User: I want to learn what makes a nanobody better against the bacterial ribosome assembly RNA-binding protein YhbY. I have two sequences.
Target, YhbY: MLNGMERTRLRGEAHHLKPIVIVGENGITEGLILAVHEALCQHELIKIRMHDPEDKHAAAEQLATEAHAVLLGLRGHTVILYRPFLKI
Starting nanobody: QVQLQESGGGLVQPGGSLRLSCAASGLTSGLYFTSWYRQAPGKERELVATTVNSGGFAQYADSVKGRFTISRDNAKNTVSLQMNSLKPEDTAVYYCNLHLLRGGRASRYWGQGTQVTVSS

A model of the two together, with the target as the first chain:
């Protein structure tokens, strides 16, 4: 549902954010996806830092798909995800 | 145990419509994302659309935006995919996937698939 103007705005907002989830040496595990999901429940826009990924583009796409989020960008080893707050 | 049953596939002409349904049983409390995936012959399985049981959430692949609508039937615990303006490239087996996120666990469940064929 995000158009190009909305994506640009969100990337601008993300510029000043610090990563709040770190993908460690064990990669993208079930526990990591739960941590990403919980972060997205608190913040619609988050950064994820990947430590030395083997394929950073594939990892970024996997994170977005498994967390049901929009991949807004990949800068170096930092992934920017957006997911609107879920109604509970 | 969670079980998913797809239905609604079939053969239609280009420009036609179909409505797929995914009925879930064995659900407990928790947050559930329900997605439709599709796999055409010789291709990898691809995400088509996603919704969530809490409502107000829908995401679509670019190739289906404006033509497909994912929706949830509150009374029947069923997720549907309305497919309009069908094209031959929409031909695939469509799979329902449920992603349960609860209490420190994540689980995924798959249906058996339903064939959609769009041909003259």
């Amino acid at each position: 549902m995000l158009n190009g103007m909305e994506r640009t705005r969100l990337r601008g907002e993300a510029h000043h954010l610090k990563p709040i989830v770190i993908v460690g040496e064990n990669g993208i595990t079930e526990g990591l996806i739960l941590a990403v999901h919980e972060a997205l429940c608190q913040h619609e826009l988050i950064k994820i830092r990947m430590h030395d990924p083997e394929d950073k583009h594939a990892a970024a796409e996997q994170l977005a798909t498994e967390a049901h989020a929009v991949l807004l960008g990949l800068r170096g080893h930092t992934v920017i995800l957006y997911r609107p707050f879920l109604k509970i | 145990q969670v079980q998913l049953q797809e239905s609604g596939g079939g053969l239609v002409q280009p420009g036609g419509s179909l409505r797929l349904s995914c009925a879930a049983s064995g659900l407990t409390s928790g947050l559930y994302f329900t997605s439709w995936y599709r796999q055409a012959p010789g291709k990898e399985r691809e995400l088509v659309a996603t919704t969530v049981n809490s409502g107000g959430f829908a995401q679509y692949a670019d190739s289906v935006k404006g033509r497909f609508t994912i929706s949830r039937d509150n009374a029947k615990n069923t997720v549907s995919l309305q497919m309009n303006s069908l094209k031959p490239e929409d031909t695939a087996v469509y799979y329902c996937n449920l992603h349960l996120l609860r209490g420190g666990r994540a689980s995924r469940y798959w249906g058996q698939g339903t064939q959609v064929t769009v041909s003259s």
Where does the nanobody sit?

Model: It sits across a target helix carrying E30, L34 and H37, the loop at H68, and the tail from R83 to K87. From CDR1, L31 packs against L86, and F33 against H68 and L86. From CDR2, T50 meets H68, V52 meets L86, S54 meets K87, and F57 covers H68, R83, P84 and L86. From CDR3, H99 holds H68, L101 leans on H37, and A106 meets E30 and L34. All of this, including every effect on binding below, is computed from modelled structures, not measured.

User: Start with G104L. Would that design bind better or worse than the working design?

Model: G104 is in CDR3 and only grazes the target's L34. The prediction is worse, by a wide margin, so the working design stays as it is. The model finds no placement it trusts for this design, so there are no new contacts to read. Leucine is oily enough for L34, so its bulk is the likelier problem.

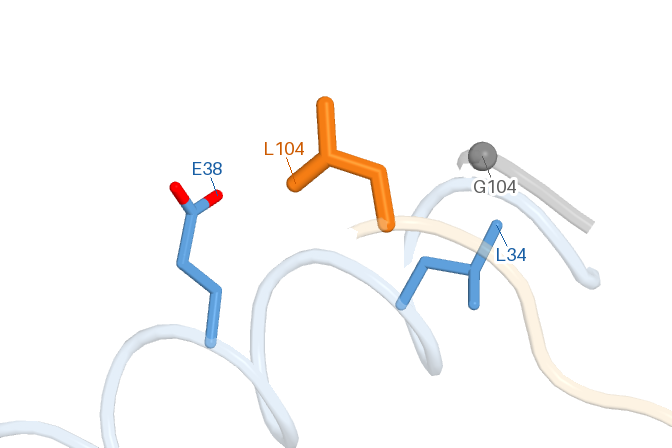
G104L near target residues L34 and E38, with the old side chain in gray, the new one in orange and the target's residues in blue. In every panel, a dashed line is a polar contact in that particular model; some don't hold up in repeat predictions, and the text doesn't count them.

User: Next is A106V, also in CDR3. Is it a stronger binder or a weaker one?

Model: A106 makes a hydrogen bond to the target's E30 through its own backbone, and its small side chain rests on E30 and L34. A106V is predicted to be much weaker and is dropped. The model can't place it reliably. Valine is only a little larger, which suggests there is little spare room here.

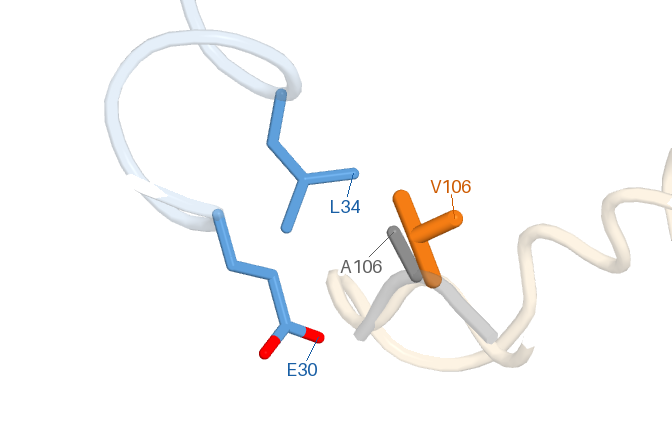
A106V laid onto the earlier design's pose, with target residues E30 and L34.

User: How would V52S and R102S together change the interaction with the target?

Model: V52, in CDR2, packs against the target's L86. R102, in CDR3, has no steady contact. The pair is expected to weaken binding greatly, so neither mutation is kept. No dependable pose comes out. Swapping oily valine for polar serine beside L86 is a plausible cause, but the two mutations were not tested apart.

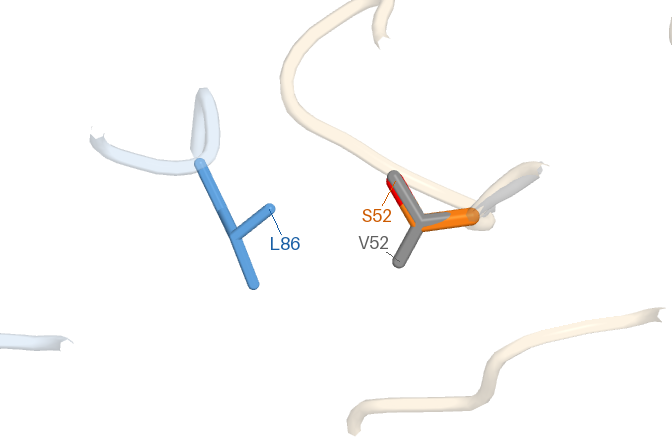
V52S laid onto the earlier design's pose, with target residue L86.

User: Now R105W with A106R. Does the predicted binding go down?

Model: R105 brushes E30 and L34, while A106 has the backbone hydrogen bond to E30 and the snug contact with L34. Yes, it goes down, and steeply, so the working design is unchanged. The model again settles on no pose. Two large side chains arriving together may crowd the helix, though this design can't say which one matters more.

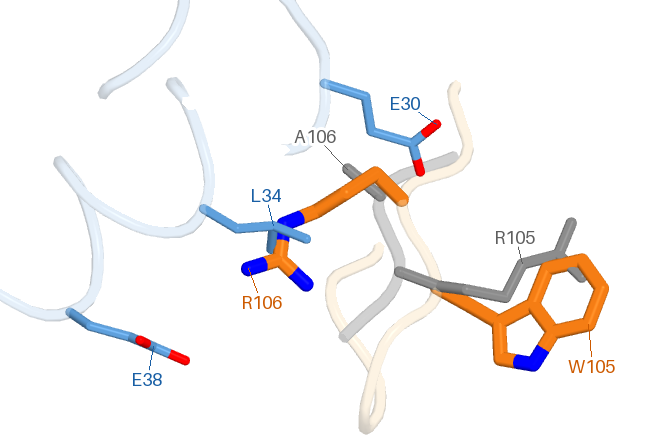
R105W and A106R laid onto the earlier design's pose, with target residues E30, L34 and E38.

User: Would H99S bind better or worse than the working design?

Model: H99 is in CDR3, where it packs on the target's H68 and hydrogen-bonds to it. The prediction is much worse, and H99 stays. There is no trustworthy pose to compare. Serine is polar too, but it is small and has no ring, so it probably can't replace the packing.

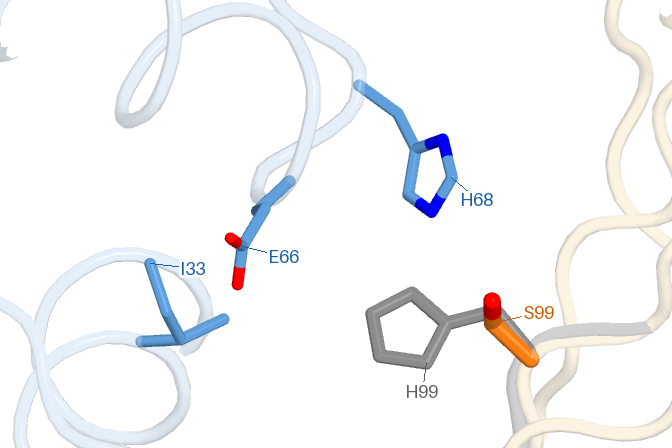
H99S laid onto the earlier design's pose, with target residues I33, E66 and H68.

User: Take G56D in CDR2. Stronger or weaker?

Model: G56 lies close to the target's K87 but hardly contacts it. Aspartate's negative charge might seem a good match for that lysine, yet the design is predicted to be far weaker, and it is set aside. The model loses its grip on the pose. The contacts don't explain why; all they show is that opposite charge isn't enough here.

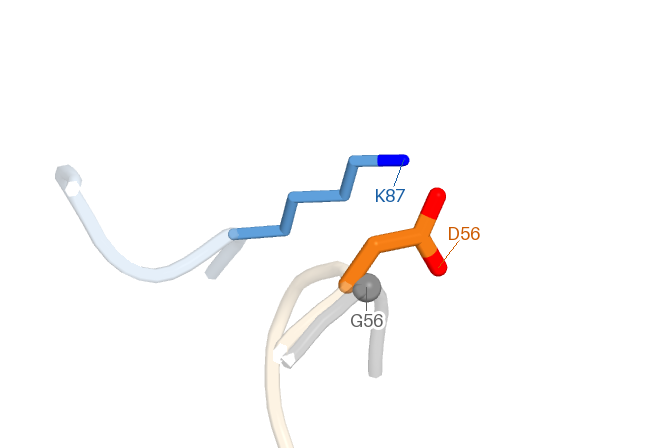
G56D laid onto the earlier design's pose, with target residue K87.

User: And G56A at the same place? How would that change the interaction?

Model: The old residue is the same glycine, skimming K87. Even this mutation is expected to weaken binding severely, so G56 remains. No reliable placement emerges. Alanine adds very little bulk and no charge, so the loop may need glycine's flexibility, though the contacts can't confirm that.

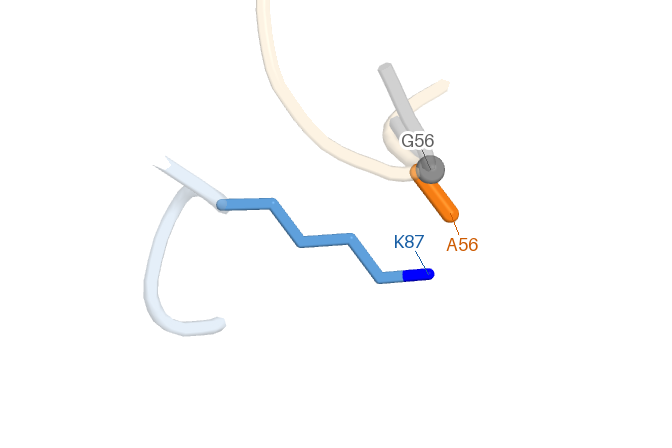
G56A laid onto the earlier design's pose, with target residue K87.

User: What about A106R alone, without the tryptophan? Is the predicted binding lower?

Model: A106 still offers its backbone hydrogen bond to E30 and its close fit against E30 and L34. Yes, much lower, and the mutation is rejected. The pose can't be trusted. So arginine is damaging here without any help from R105W. Its positive charge near E30 doesn't rescue it, which again points to size.

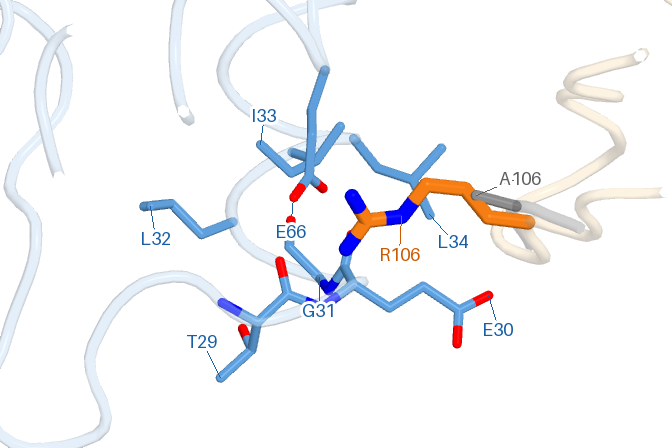
A106R laid onto the earlier design's pose, with target residues T29, E30, G31, L32, I33, L34 and E66.

User: Back to CDR2 with G56L. Better or worse?

Model: G56 has only its faint touch on K87 to lose. The prediction is worse by a large margin, and the glycine stays. The model offers no firm pose. Acidic, tiny and oily replacements have now all failed at this position, which fits a need for glycine itself.

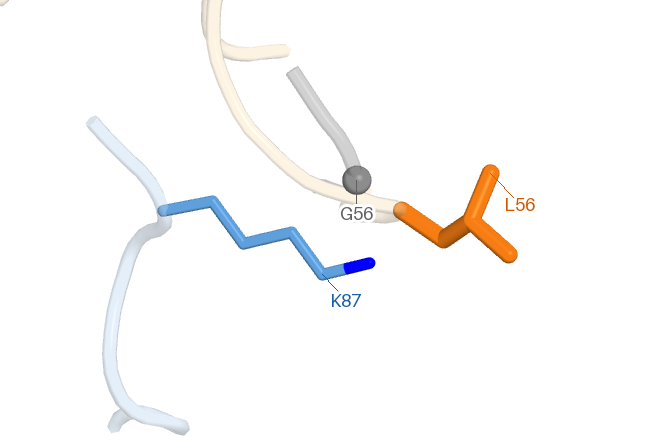
G56L near target residue K87.

User: Consider Q59T together with A106Y. A stronger binder, or a weaker one?

Model: Q59, in CDR2, brushes H68, A69 and V70 on the target. A106 has its backbone hydrogen bond to E30 and packs on E30 and L34. The pair is predicted to be far weaker, and neither mutation is carried on. No convincing pose results. Tyrosine is much larger than alanine, in line with the earlier failures at 106, but the share due to Q59T is unknown.

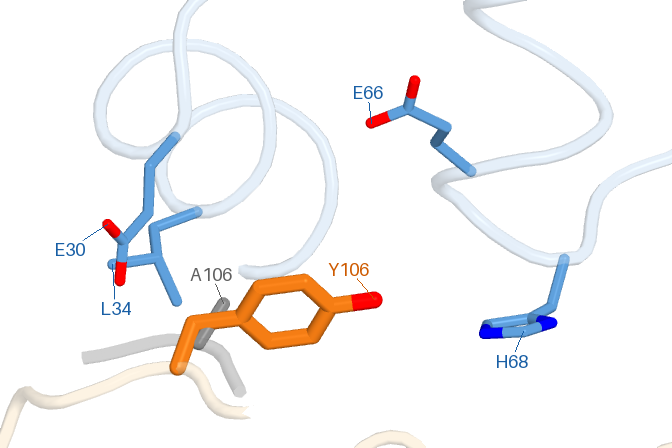
A106Y laid onto the earlier design's pose, with target residues E30, L34, E66 and H68.

User: Next, L101F in CDR3. How would it change the interaction?

Model: L101 packs on a single target residue, H37. The mutation is expected to strengthen binding, so L101F joins the working design. F101 now reaches I33 and L34 as well as H37, and the side chain of H99 gains a hydrogen bond to the backbone of E66. A larger aromatic ring probably covers more of this oily patch.

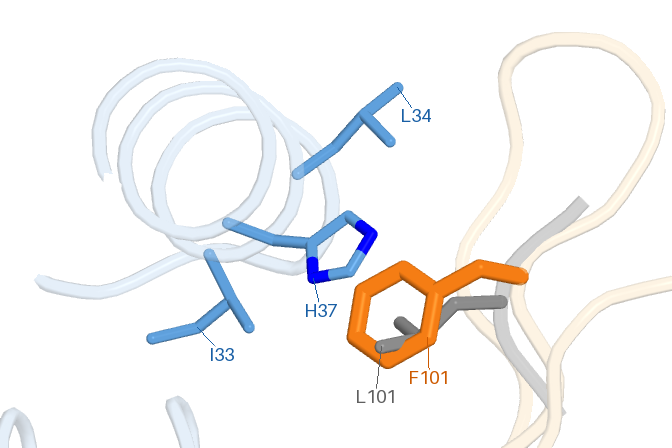
L101F with target residues I33, L34 and H37.

User: With F101 in place, try F57V. Does the predicted binding drop?

Model: In the working design, F57 of CDR2 packs on R83, P84 and L86 in the target's tail. Yes, it drops sharply, and F57 is kept. The model no longer gives a usable pose. Valine is oily but smaller and has no ring, so it likely can't cover all three residues.

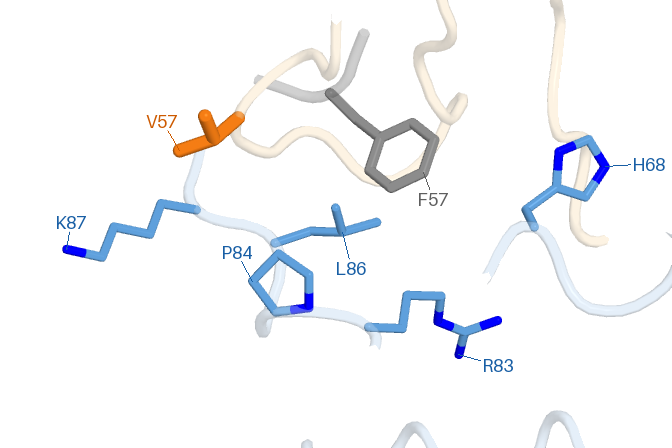
F57V with target residues H68, R83, P84, L86 and K87.

User: Would L31I plus G104S bind better or worse than the working design?

Model: L31, in CDR1, packs on L86, and G104, in CDR3, just grazes L34. The prediction is better, and both mutations are carried forward. I31 now contacts H37 as well as L86, S104 still only skims L34, and F33 gains contact with R83. The new contacts favor I31 as the source, but the two were never separated. At least serine is tolerated at 104 in this pairing, where the bulkier leucine was not.

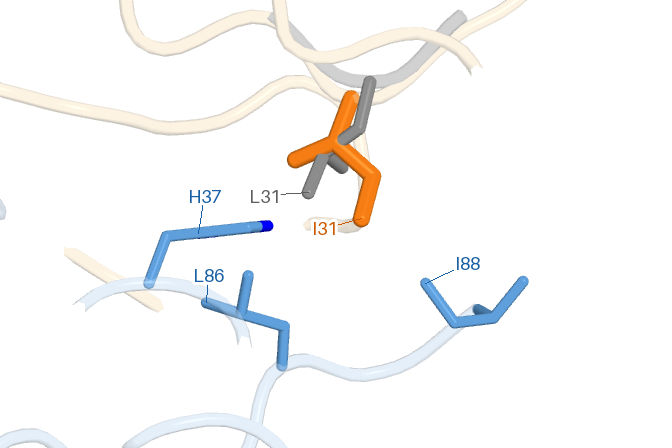
L31I with target residues H37, L86 and I88.

User: Now S54I with H99L. Stronger or weaker?

Model: S54, in CDR2, packs on K87, and its side chain hydrogen-bonds to that residue's backbone. H99 packs on H68 and hydrogen-bonds to it. The design is predicted to be much weaker, so both old residues stay. Its pose is unresolved. Neither isoleucine nor leucine has a side chain that can hydrogen-bond, so polar contacts are probably lost at both places. Which loss matters more isn't shown.

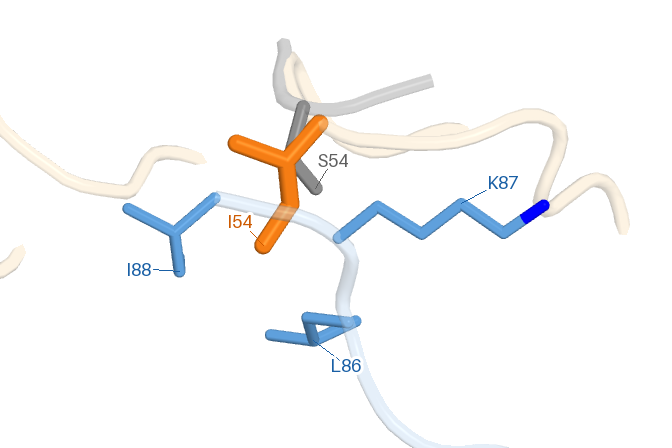
S54I laid onto the earlier design's pose, with target residues L86, K87 and I88.

User: How would F33Y and H99N together change the interaction?

Model: F33, in CDR1, covers H68, R83 and L86, while H99 has its packing and hydrogen bond at H68. The pair is expected to weaken binding heavily and is discarded. No stable answer comes from the model. Asparagine can hydrogen-bond but lacks histidine's ring, which fits the failure of H99S. The effect of F33Y alone remains open.

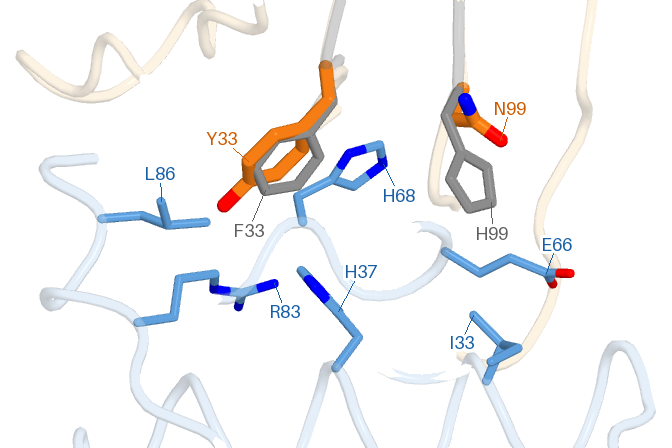
F33Y and H99N laid onto the earlier design's pose, with target residues I33, H37, E66, H68, R83 and L86.

User: Take F101Y with A106K. After these, is the predicted binding lower?

Model: F101 packs on I33, L34 and H37, and A106 has its backbone hydrogen bond to E30. Yes, far lower, and the working design stands. The model can't commit to a pose. Lysine is another long side chain at 106, where larger residues have failed before, so it is a likely contributor. Whether tyrosine's added hydroxyl also hurts can't be told from this pair.

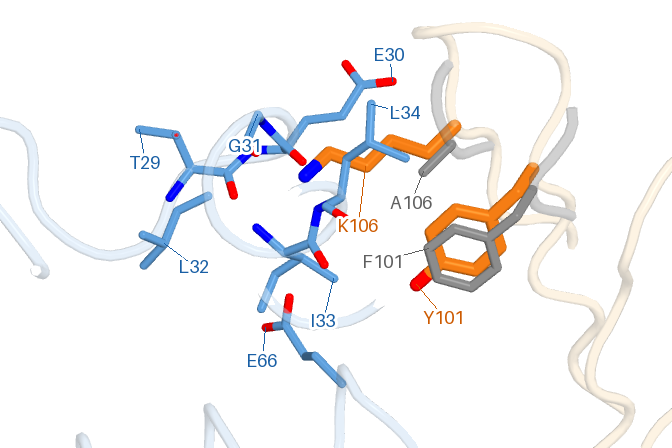
F101Y and A106K laid onto the earlier design's pose, with target residues T29, E30, G31, L32, I33, L34 and E66.

User: What if F101L returns the original leucine, alongside G103R? Better or worse?

Model: F101 packs on I33, L34 and H37, and G103 lightly touches L34. The prediction is much worse, and neither mutation is kept. There is no pose to rely on. Leucine at 101 was present in the starting design, which did have a clear pose, so the large, charged arginine at 103 is a reasonable suspect, but it was not tested alone.

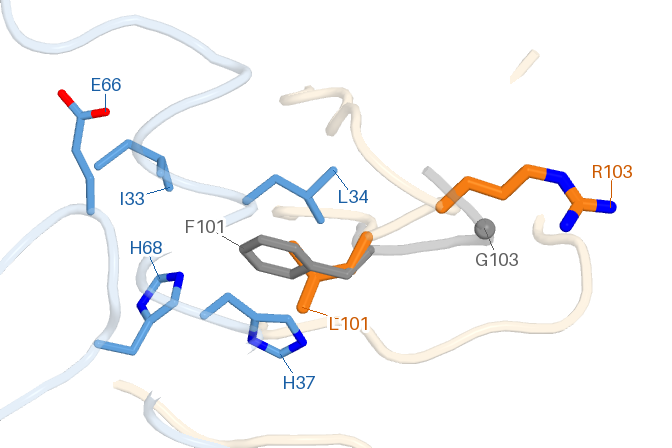
F101L and G103R laid onto the earlier design's pose, with target residues I33, L34, H37, E66 and H68.

User: And F101S by itself? Stronger or weaker?

Model: The same phenylalanine is at stake, with its contacts to I33, L34 and H37. F101S is predicted to be far weaker, so F101 stays. The modelled pose falls apart. Serine is small and polar, a poor match for the oily surface of I33 and L34, and here no second mutation clouds the result.

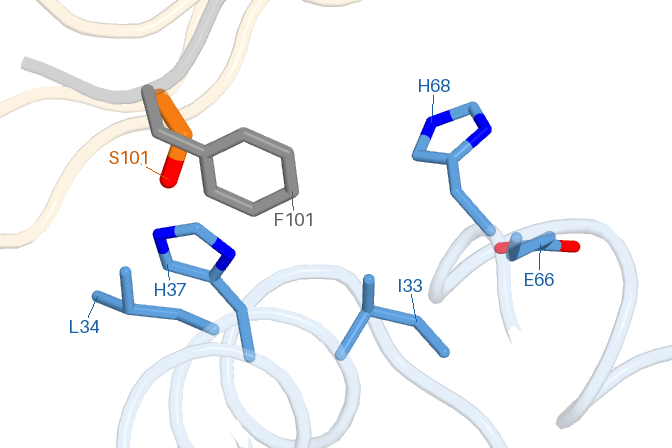
F101S laid onto the earlier design's pose, with target residues I33, L34, H37, E66 and H68.

User: Consider S54G in CDR2. How would it change the interaction?

Model: S54 packs on K87 and hydrogen-bonds to its backbone through the side chain. Removing that side chain is nevertheless expected to strengthen binding, and S54G is carried forward. G54 only skims K87 and I88. The local contacts don't explain the gain, since a hydrogen bond is lost; a looser fit of the loop is one possibility.

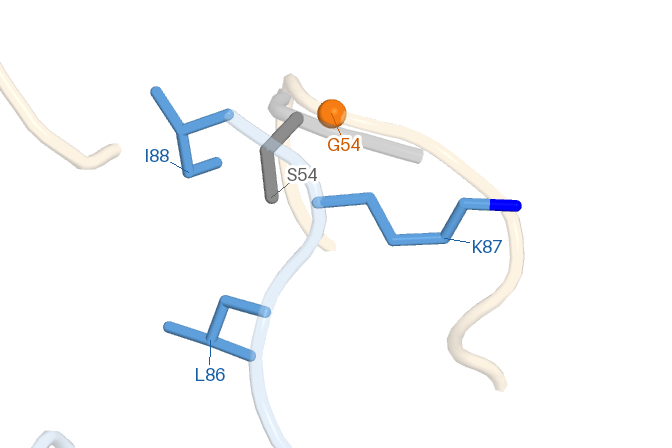
S54G with target residues L86, K87 and I88.

User: Which design is best overall, then?

Model: The one that now carries L31I, S54G, L101F and G104S. It is predicted to bind far better than the starting nanobody, with a clear modelled interface.
Best design: QVQLQESGGGLVQPGGSLRLSCAASGLTSGIYFTSWYRQAPGKERELVATTVNGGGFAQYADSVKGRFTISRDNAKNTVSLQMNSLKPEDTAVYYCNLHLFRGSRASRYWGQGTQVTVSS

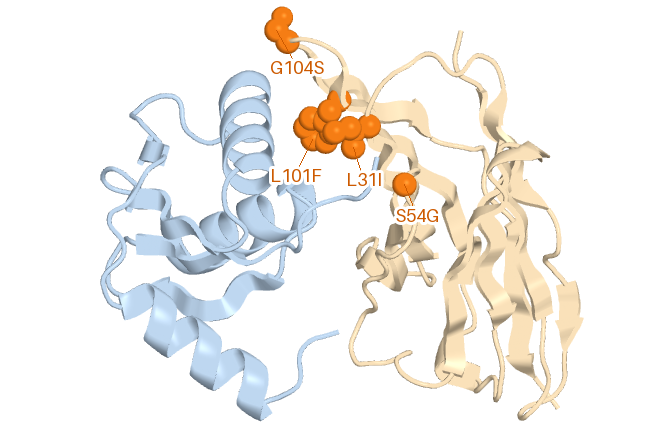
The whole final complex, with the target in pale blue, the binder in pale orange, and the side chains that differ from the start as orange spheres.

User: So what does this target want from a binder?

Model: The predictions favor oily side chains over the target's oily patches. F101 covers I33, L34 and H37, and serine fails there. I31, F33, V52 and F57 gather around L86, with F57 also on R83 and P84; valine is too little at 57. The doubts at 31, 33 and 52 remain, because those mutations were tested only in pairs.

Polar contacts hold the edges. Keep histidine at 99 for H68: serine fails alone, and leucine and asparagine fail in pairs. In the final model, Q59 hydrogen-bonds to the backbone of H68, and R108 forms a salt bridge with E66.

Keep alanine at 106, beside E30. Valine and arginine each fail alone there, and tyrosine and lysine fail in pairs. Keep glycine at 56, where aspartate, alanine and leucine all fail. Position 54 does well with glycine, and 104 accepts serine but not leucine. Above all, avoid adding bulk where the binder runs close to the helix, and don't count on an opposite charge to make up for a poor fit.